Q: How does this 84-residue minibinder sit on its target, the ribosomal-processing cysteine protease Prp?

Target: MTSAKLTSKRDEQGKITYALDIKEHADESHVCFAISTLVHTVSDMVERLESSIDINPGDVVISFTSHPDNVNEMIYARIIYTFACKMLTILEEGYPKNIKVIMP

Starting design: SLFALDDDDDDDDASYALYFIIDLFLKVFRSLFASEEFKELVELKKDKGSVIEILIKLFKGAISSKSFKKFLKNGKPGKFFSFS

In silico complex, binder last:
Amino acid sequence: MTSAKLTSKRDEQGKITYALDIKEHADESHVCFAISTLVHTVSDMVERLESSIDINPGDVVISFTSHPDNVNEMIYARIIYTFACKMLTILEEGYPKNIKVIMP
Amino acid sequence: SLFALDDDDDDDDASYALYFIIDLFLKVFRSLFASEEFKELVELKKDKGSVIEILIKLFKGAISSKSFKKFLKNGKPGKFFSFS
């Protein structure tokens, strides 16, 4: 079963750090395909931000940060994070035995 | 190989995978456009078109990735071993 944890945290300066933490391999091919697609796309798009990308078999940690002084950066990062949240939630709804989504 | 749960089964897997991801993206976009997050972003930018443009980049990035293209051409979901 895949575990996907999504977090966002605002600091005192108004910076927002988003994180995707995806553990365990998927034992369902549709879930596996969708997660790989999402991870690849998010990784490519957040590369131009302040980010950390650590992709290993069964262990994906991606974090990226937006600065409050840059409205375009804020919108860009938030859309990517929101898209990831929606996709993973819809996957969990369709495949509840194969993926668990955690948004603390 | 990018995936390692099961080996190939059917010749129709590529078509099925394409329908699956398109349907998934449509559901995600529908959910996003109805969301408070989207309304907030449109208000912040005061330009709905710019927000939609970023979403189109997400979709284009997904279907343009080497991993996605290789998966479609092989016609099989494959086994899941890595995200590379």
């Amino acid at each position: 079963m895949t575990s996907a944890k999504l977090t966002s945290k605002r600091d005192e300066q108004g910076k927002i750090t988003y994180a995707l933490d995806i553990k365990e391999h998927a034992d369902e091919s549709h879930v596996c395909f969708a997660i790989s697609t999402l991870v690849h796309t998010v990784s490519d798009m957040v590369e131009r931000l302040e980010s950390s990308i650590d992709i290993n078999p069964g262990d994906v940690v991606i974090s990226f940060t937006s600065h409050p002084d840059n409205v375009n950066e804020m919108i860009y990062a938030r859309i990517i994070y929101t898209f990831a949240c929606k996709m993973l939630t819809i996957l969990e709804e369709g495949y509840p035995k194969n993926i668990k989504v955690i948004m603390p | 190989s990018l995936f390692a749960l099961d080996d190939d089964d059917d010749d129709d897997d590529a078509s099925y995978a394409l329908y699956f991801i398109i349907d998934l993206f449509l559901k995600v976009f529908r959910s996003l456009f109805a969301s408070e997050e989207f309304k907030e972003l449109v208000e912040l930018k005061k330009d709905k078109g710019s927000v939609i443009e970023i979403l189109i980049k997400l979709f284009k990035g997904a279907i343009s990735s080497k991993s996605f293209k290789k998966f479609l051409k092989n016609g099989k979901p494959g086994k899941f071993f890595s995200f590379s």

A: Binder helix 2 lies across a hydrophobic surface that includes target Phe33, Phe83, Met87 and Ile90. Helices 3 and 4 flank target Ile75 and Ile79, while helix 5 adds aromatic rings around target Phe33. All structures and binding effects here are computed, not measured.

Q: What happens with Tyr16→Ser/Val28→Glu?

A: Both sit in binder helix 2, where Tyr16 touches target His30 and Val28 nestles among target Phe83, Lys86, Met87 and Ile90. The mutant comes out far behind in the prediction and is dropped. It has no reliable placement on the target, so new contacts cannot be read. Burying a charge among hydrophobic groups may be costly, as may losing the ring, but the effects cannot be separated.

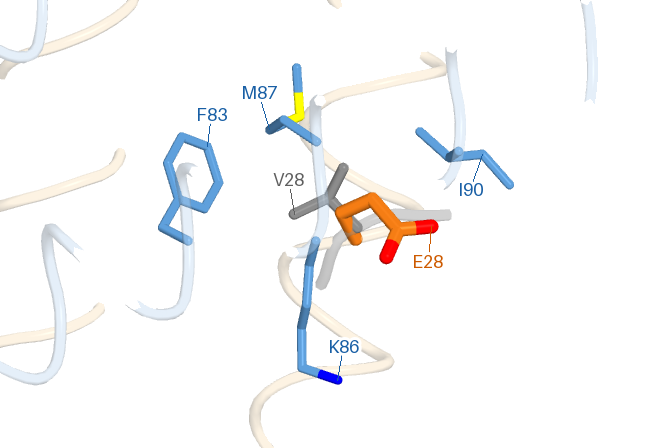
Val28→Glu is shown with the old side chain gray, the new one orange, and target Phe83, Lys86, Met87 and Ile90 blue. These views use one predicted model apiece and draw its polar contacts as dashes; some don't hold up in repeat predictions, and the text doesn't count them.

Q: And Leu41→Ser, in binder helix 3?

A: The leucine rests against target Ile75, Arg78 and Ile79. Predicted affinity is higher, and this becomes the working design, the baseline for further changes. Serine keeps only target Ile75, but binder Ser31, Leu32 and Glu37 gain contacts with target Lys86, Phe83 and Arg78, respectively. A smaller residue may let its neighbours settle closer.

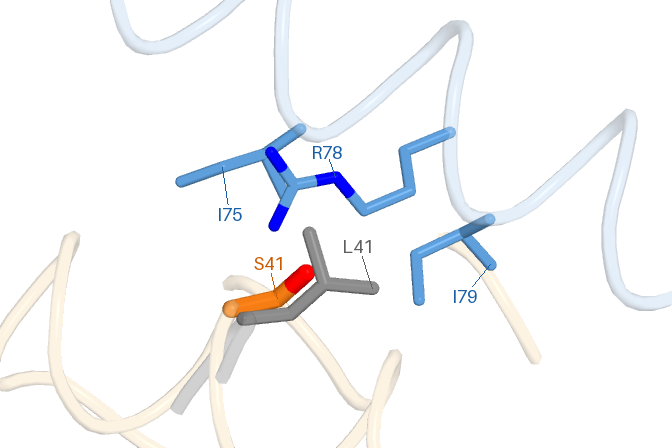
Leu41→Ser is shown beside target Ile75, Arg78 and Ile79.

Q: What about Leu44→Val, a turn further along?

A: Binder Leu44 touches target Val71 and Ile75. Predicted affinity is essentially unchanged, so leucine stays. Valine reaches only Ile75, and target Arg78 trades its salt bridge with binder Glu40 for a hydrogen bond with binder Ser41. These shifts may roughly cancel.

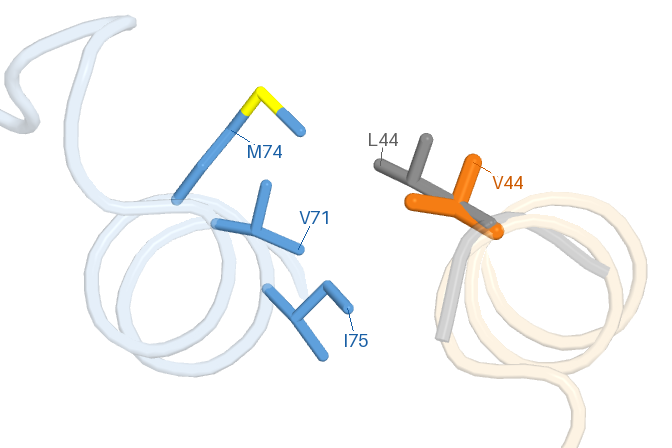
Leu44→Val appears with target Val71, Met74 and Ile75.

Q: How does Phe71→Leu fare?

A: This ring in binder helix 5 leans on target Phe33. The mutant comes out level in the prediction and is not kept. Leucine touches the same residue, suggesting that a sizeable aliphatic side chain can stand in for the ring.

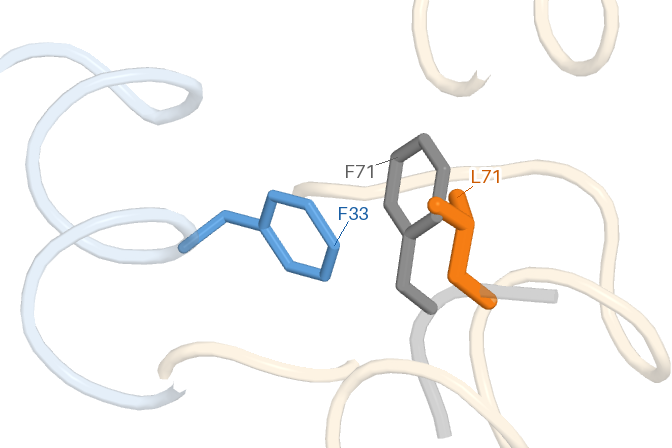
Phe71→Leu is shown next to target Phe33.

Q: What does Ile54→Leu do?

A: From binder helix 4, Ile54 contacts target Ile75, Tyr76 and Ile79. The change is expected to enhance affinity and joins the working design. Leucine has the same partners, while binder Leu58 now reaches target Ile79. Moving the side chain's branch away from the backbone may ease packing, and leucine generally suits a helix better.

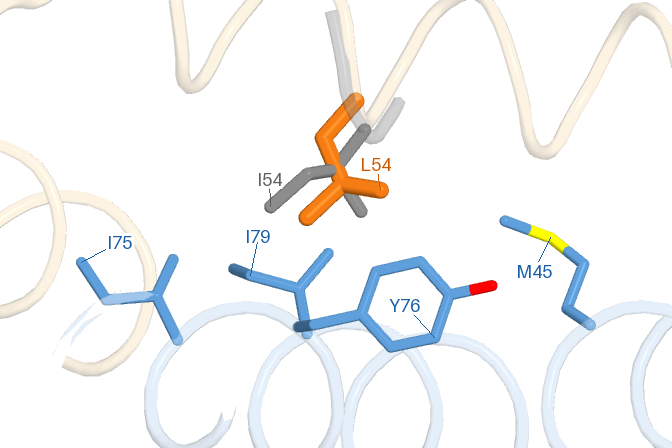
Ile54→Leu appears among target Met45, Ile75, Tyr76 and Ile79.

Q: And Glu37→Asn/Val51→Leu together?

A: Binder Glu37, in helix 3, lies against target Arg78 and Thr82, while Val51, in helix 4, grazes target Ile79. Predicted affinity is much lower, and neither change is kept. Asn37 retains both partners and hydrogen-bonds to Thr82, and Leu51 brushes target Ile75, but binder Leu44 loses target Val71 and Ile75. Removing a negative charge near the arginine or adding bulk at 51 could be responsible.

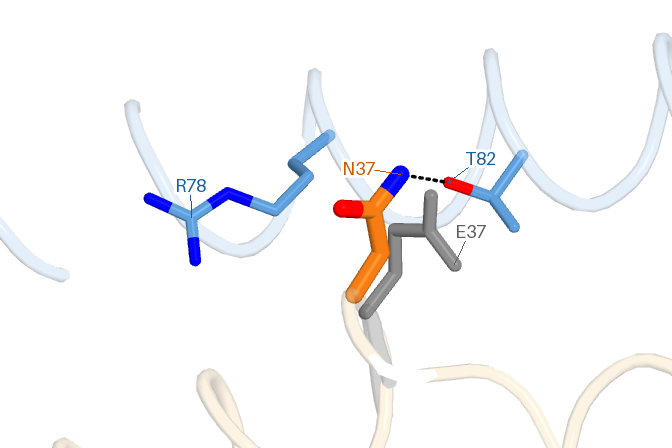
Glu37→Asn is shown with target Arg78 and Thr82.

Q: What comes of Leu44→Glu?

A: It puts a charge where the binder's leucine meets target Val71 and Ile75. Little change in affinity is expected, and leucine remains. Glutamate forms a salt bridge with target Arg78, which also hydrogen-bonds to binder Ser41. The polar contacts may repay the lost hydrophobic ones.

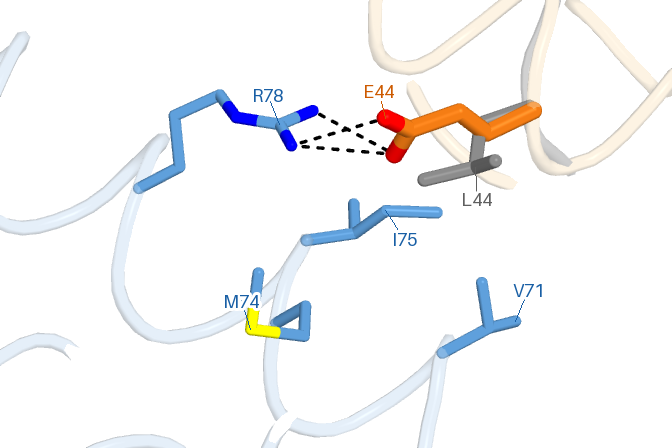
Leu44→Glu appears with target Val71, Met74, Ile75 and Arg78.

Q: And Leu44→Trp?

A: Starting from the same contacts with target Val71 and Ile75, this mutant falls far behind in the prediction and is discarded. Tryptophan finds no consistent partner, and binder Leu58 loses target Ile79. Since valine and glutamate are tolerated, the likely trouble is bulk that disturbs how the helices sit.

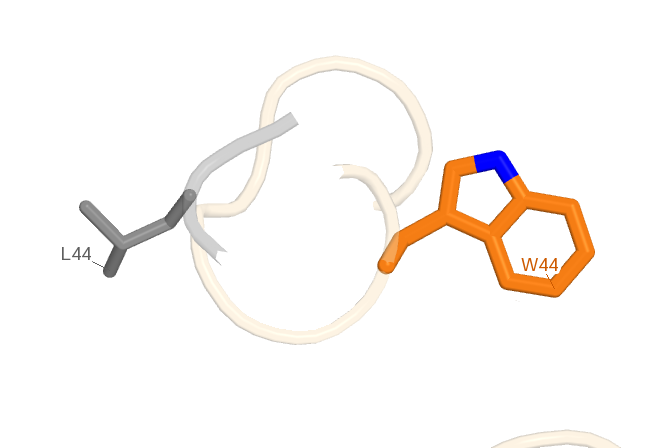
Leu44→Trp is shown with the old binder overlaid on the new pose and no target residue near enough to draw.

Q: What about Leu24→Ala, in binder helix 2?

A: Leu24 reaches target Met87, Ile90 and Leu91. The change is expected to reduce affinity sharply, so leucine stays. Alanine touches only Met87, and binder Phe20 loses target Ala34. A methyl group is probably too short to fill this hydrophobic patch.

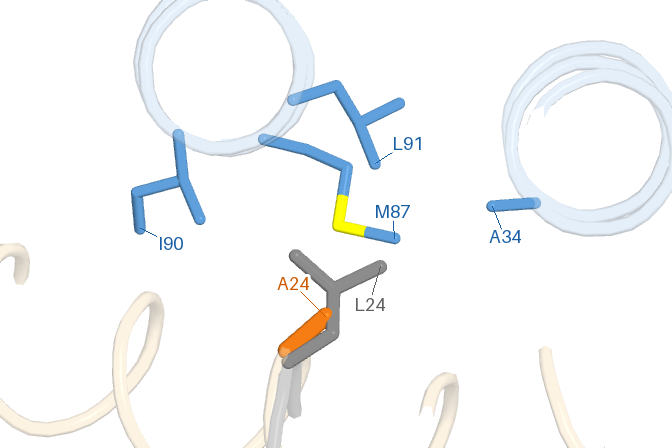
Leu24→Ala appears among target Ala34, Met87, Ile90 and Leu91.

Q: How does Ala62→Phe compare?

A: Ala62, in binder helix 4, makes only light contact with target Thr37 and Thr41. Predicted affinity is lower, and alanine is retained. The ring reaches target Thr37, Leu38 and Met87, but binder Leu54 loses target Ile75 and binder Leu58 loses target Ile79. It may act as a wedge, gaining local contact at the expense of the rest of its helix.

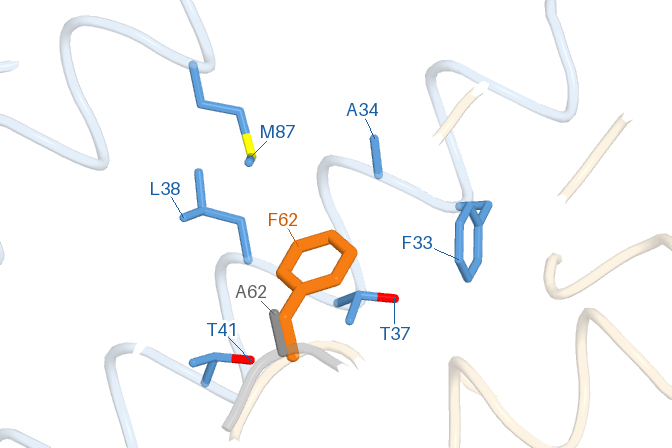
Ala62→Phe is shown with target residues including Thr37, Leu38, Thr41 and Met87.

Q: What happens with Ala17→Tyr?

A: In binder helix 2, Ala17 just skims target His30. This mutant comes out ahead in the prediction and becomes the working design. Tyrosine lies against target Ser29, His30 and Phe33 and hydrogen-bonds to Ser29. There seems to be free room here for a broad ring with a polar tip.

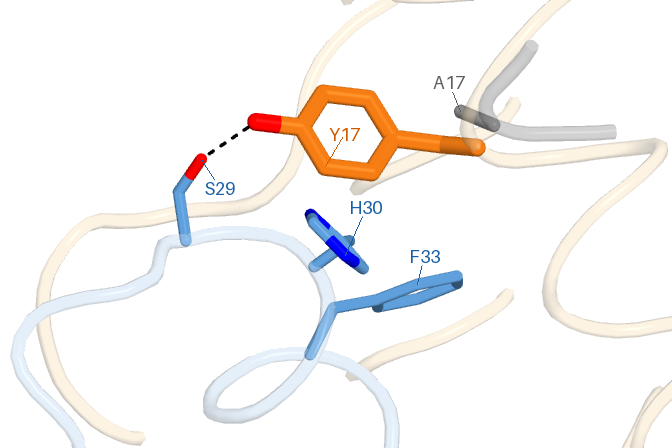
Ala17→Tyr appears beside target Ser29, His30 and Phe33.

Q: And Lys27→Arg, on the same helix?

A: Binder Lys27 rests on target Ile90. Predicted affinity holds steady, so lysine stays. Arginine makes the same contact, probably because either residue can lay its hydrocarbon stem against the isoleucine.

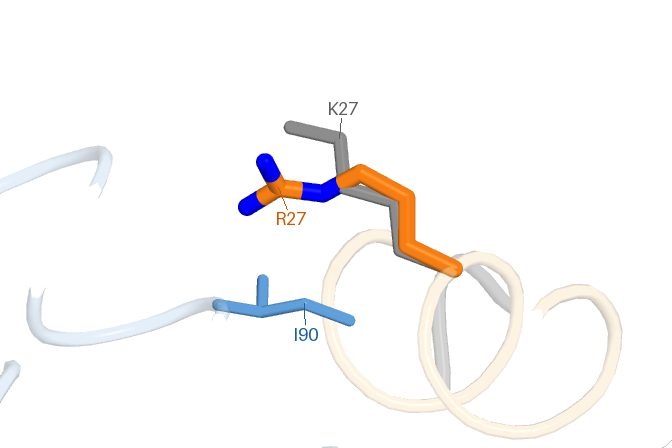
Lys27→Arg is shown against target Ile90.

Q: What does Leu44→Glu do now that the binder carries Tyr17?

A: Leu44 still touches target Val71 and Ile75. The prediction is again a tie, and the working design stands. Target Arg78 once more bonds with binder Glu44 and Ser41, suggesting the same even trade.

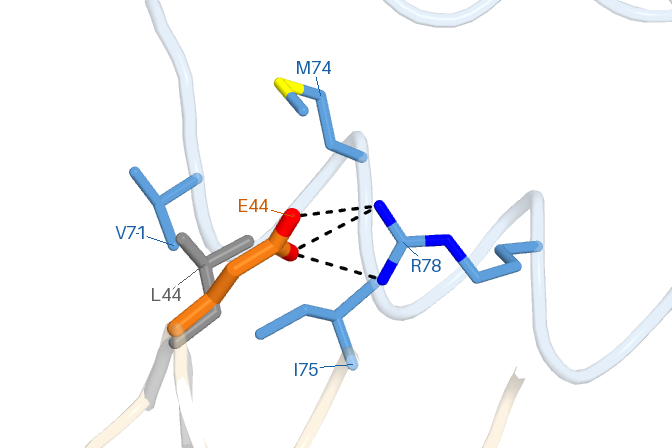
Leu44→Glu is drawn near target Val71, Met74, Ile75 and Arg78.

Q: What about Phe68→Trp?

A: Phe68, in binder helix 5, sits against target Phe33. Predicted affinity is far lower, and the change is rejected. Tryptophan still meets Phe33, but contacts shift elsewhere: target Phe83 loses binder Phe59 and picks up binder Phe25 and Phe29. The larger ring may force the helices to rearrange, though the contacts alone do not explain so large a drop.

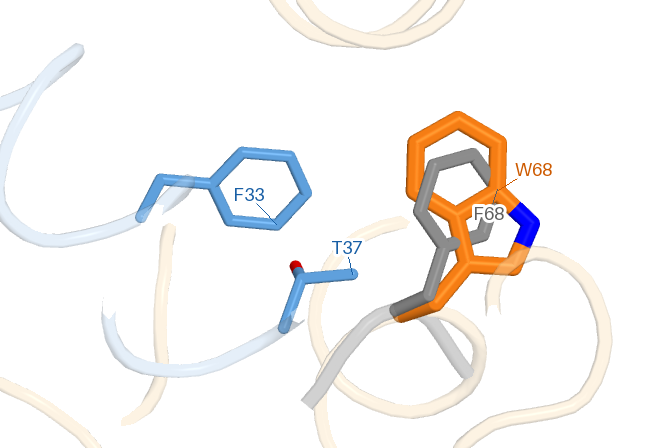
Phe68→Trp appears with target Phe33 and Thr37.

Q: And Phe71→Ser?

A: Binder Phe71 also borders target Phe33. The mutant lands far behind in the prediction, so phenylalanine remains. Serine still touches Phe33, but binder Leu58 loses target Ile79 and Ile80, and binder Phe59 loses target Phe83. Given that leucine is tolerated, hydrophobic bulk at 71 probably supports the wider interface.

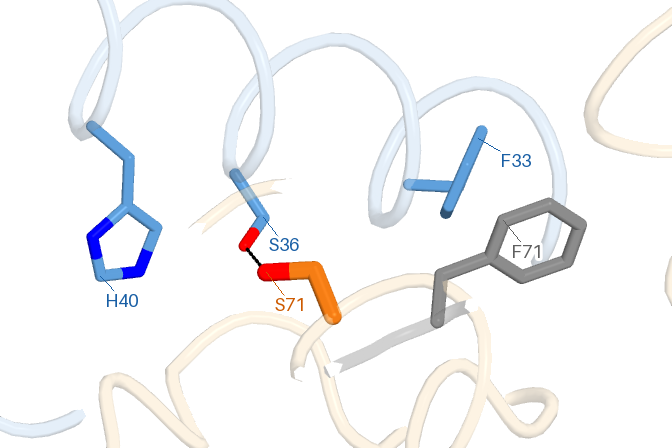
Phe71→Ser is shown near target Phe33, Ser36 and His40, with the old binder overlaid on the new pose.

Q: What follows from Ser41→Leu, which restores the starting residue?

A: Binder Ser41 touches target Ile75. The reversal is expected to reduce affinity, and serine stays. Leucine regains target Arg78 and Ile79, yet binder Ser31 and Glu37 give up their contacts with target Lys86 and Arg78. That supports the idea that a small residue here lets its neighbours close in.

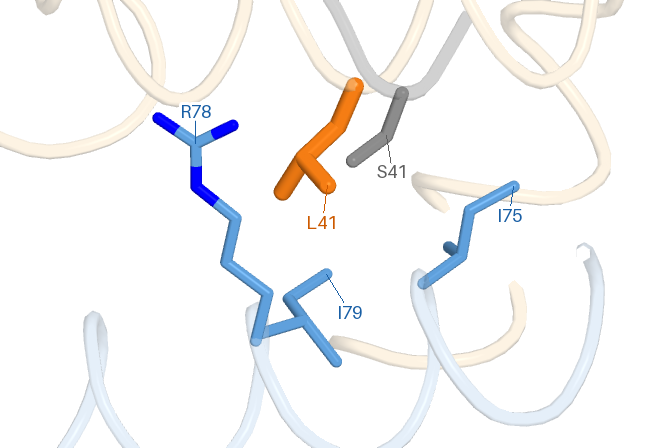
Ser41→Leu appears beside target Ile75, Arg78 and Ile79.

Q: How about Phe80→Tyr?

A: Phe80 lies in a binder loop, without a lasting target contact. Predicted affinity is about the same, and the change is left out. Tyrosine finds no regular partner either, so its hydroxyl presumably has little to add.

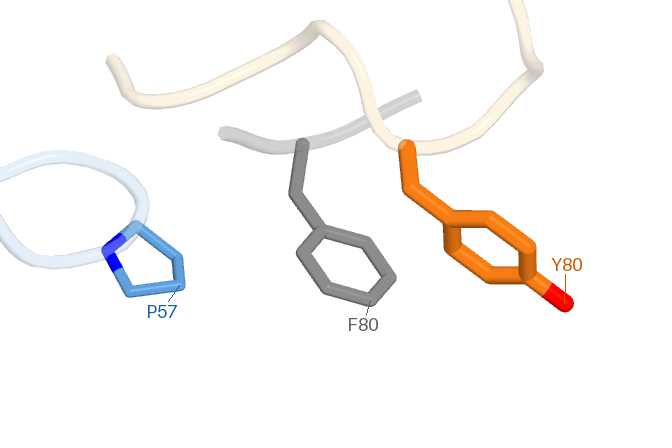
Phe80→Tyr is shown with target Pro57.

Q: And Leu58→Ile/Phe81→Tyr?

A: Binder Leu58, in helix 4, sits among target Met45, Ile79, Ile80 and Phe83, while the binder's loop residue Phe81 touches target Ser36. Together the changes come out ahead in the prediction, and both are kept. Each new residue retains the old partners. Elsewhere, binder Phe83 gains target Gly58 and binder Phe25 loses target Met87. These contacts offer no clear explanation, and neither change can be credited alone.

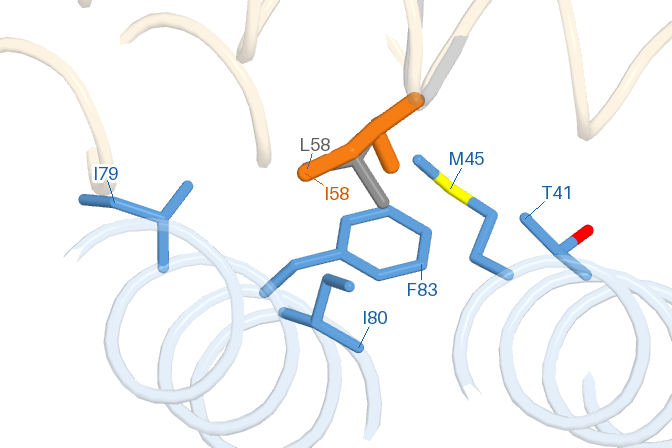
Leu58→Ile appears among target Thr41, Met45, Ile79, Ile80 and Phe83.

Q: Which design is best overall?

A: The one carrying Ala17→Tyr/Leu41→Ser/Ile54→Leu/Leu58→Ile/Phe81→Tyr. Its predicted affinity is much higher than the starting design's, and its interface is modelled with confidence.

Final design: SLFALDDDDDDDDASYYLYFIIDLFLKVFRSLFASEEFKESVELKKDKGSVIELLIKIFKGAISSKSFKKFLKNGKPGKFYSFS

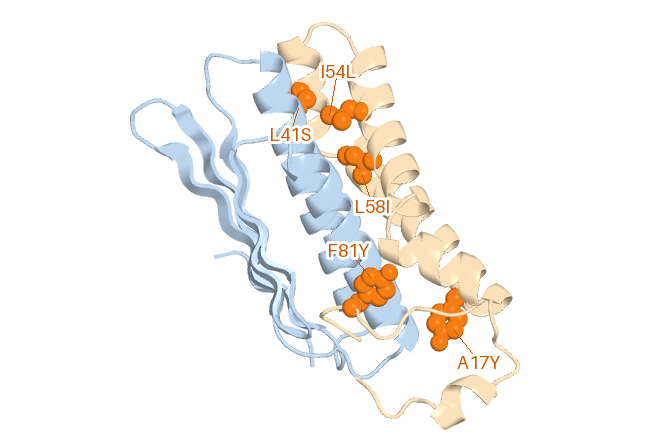
The final complex shows the target in pale blue and the binder in pale orange, with side chains that differ from the start as orange spheres.

Q: So what does this target want from a binder?

A: The predictions favor closely fitted hydrophobic side chains: binder Leu24 and probably Val28 against target Met87 and Ile90, and binder Leu54 and a branched residue at 58 around target Ile79. Near target Phe33, they favor tyrosine at binder position 17, phenylalanine at 68, and phenylalanine or leucine at 71. Binder position 41 does better with serine than leucine, while 27 and 80 tolerate conservative swaps, and 44 accepts either modest hydrophobic contact or a salt bridge to target Arg78.

They argue against stripping the binder's side chains down at 24 or 71, placing tryptophan at 44 or 68 or phenylalanine at 62, and possibly burying a charge at 28. Extra contacts at a single position seem to help only when the surrounding helices stay well seated.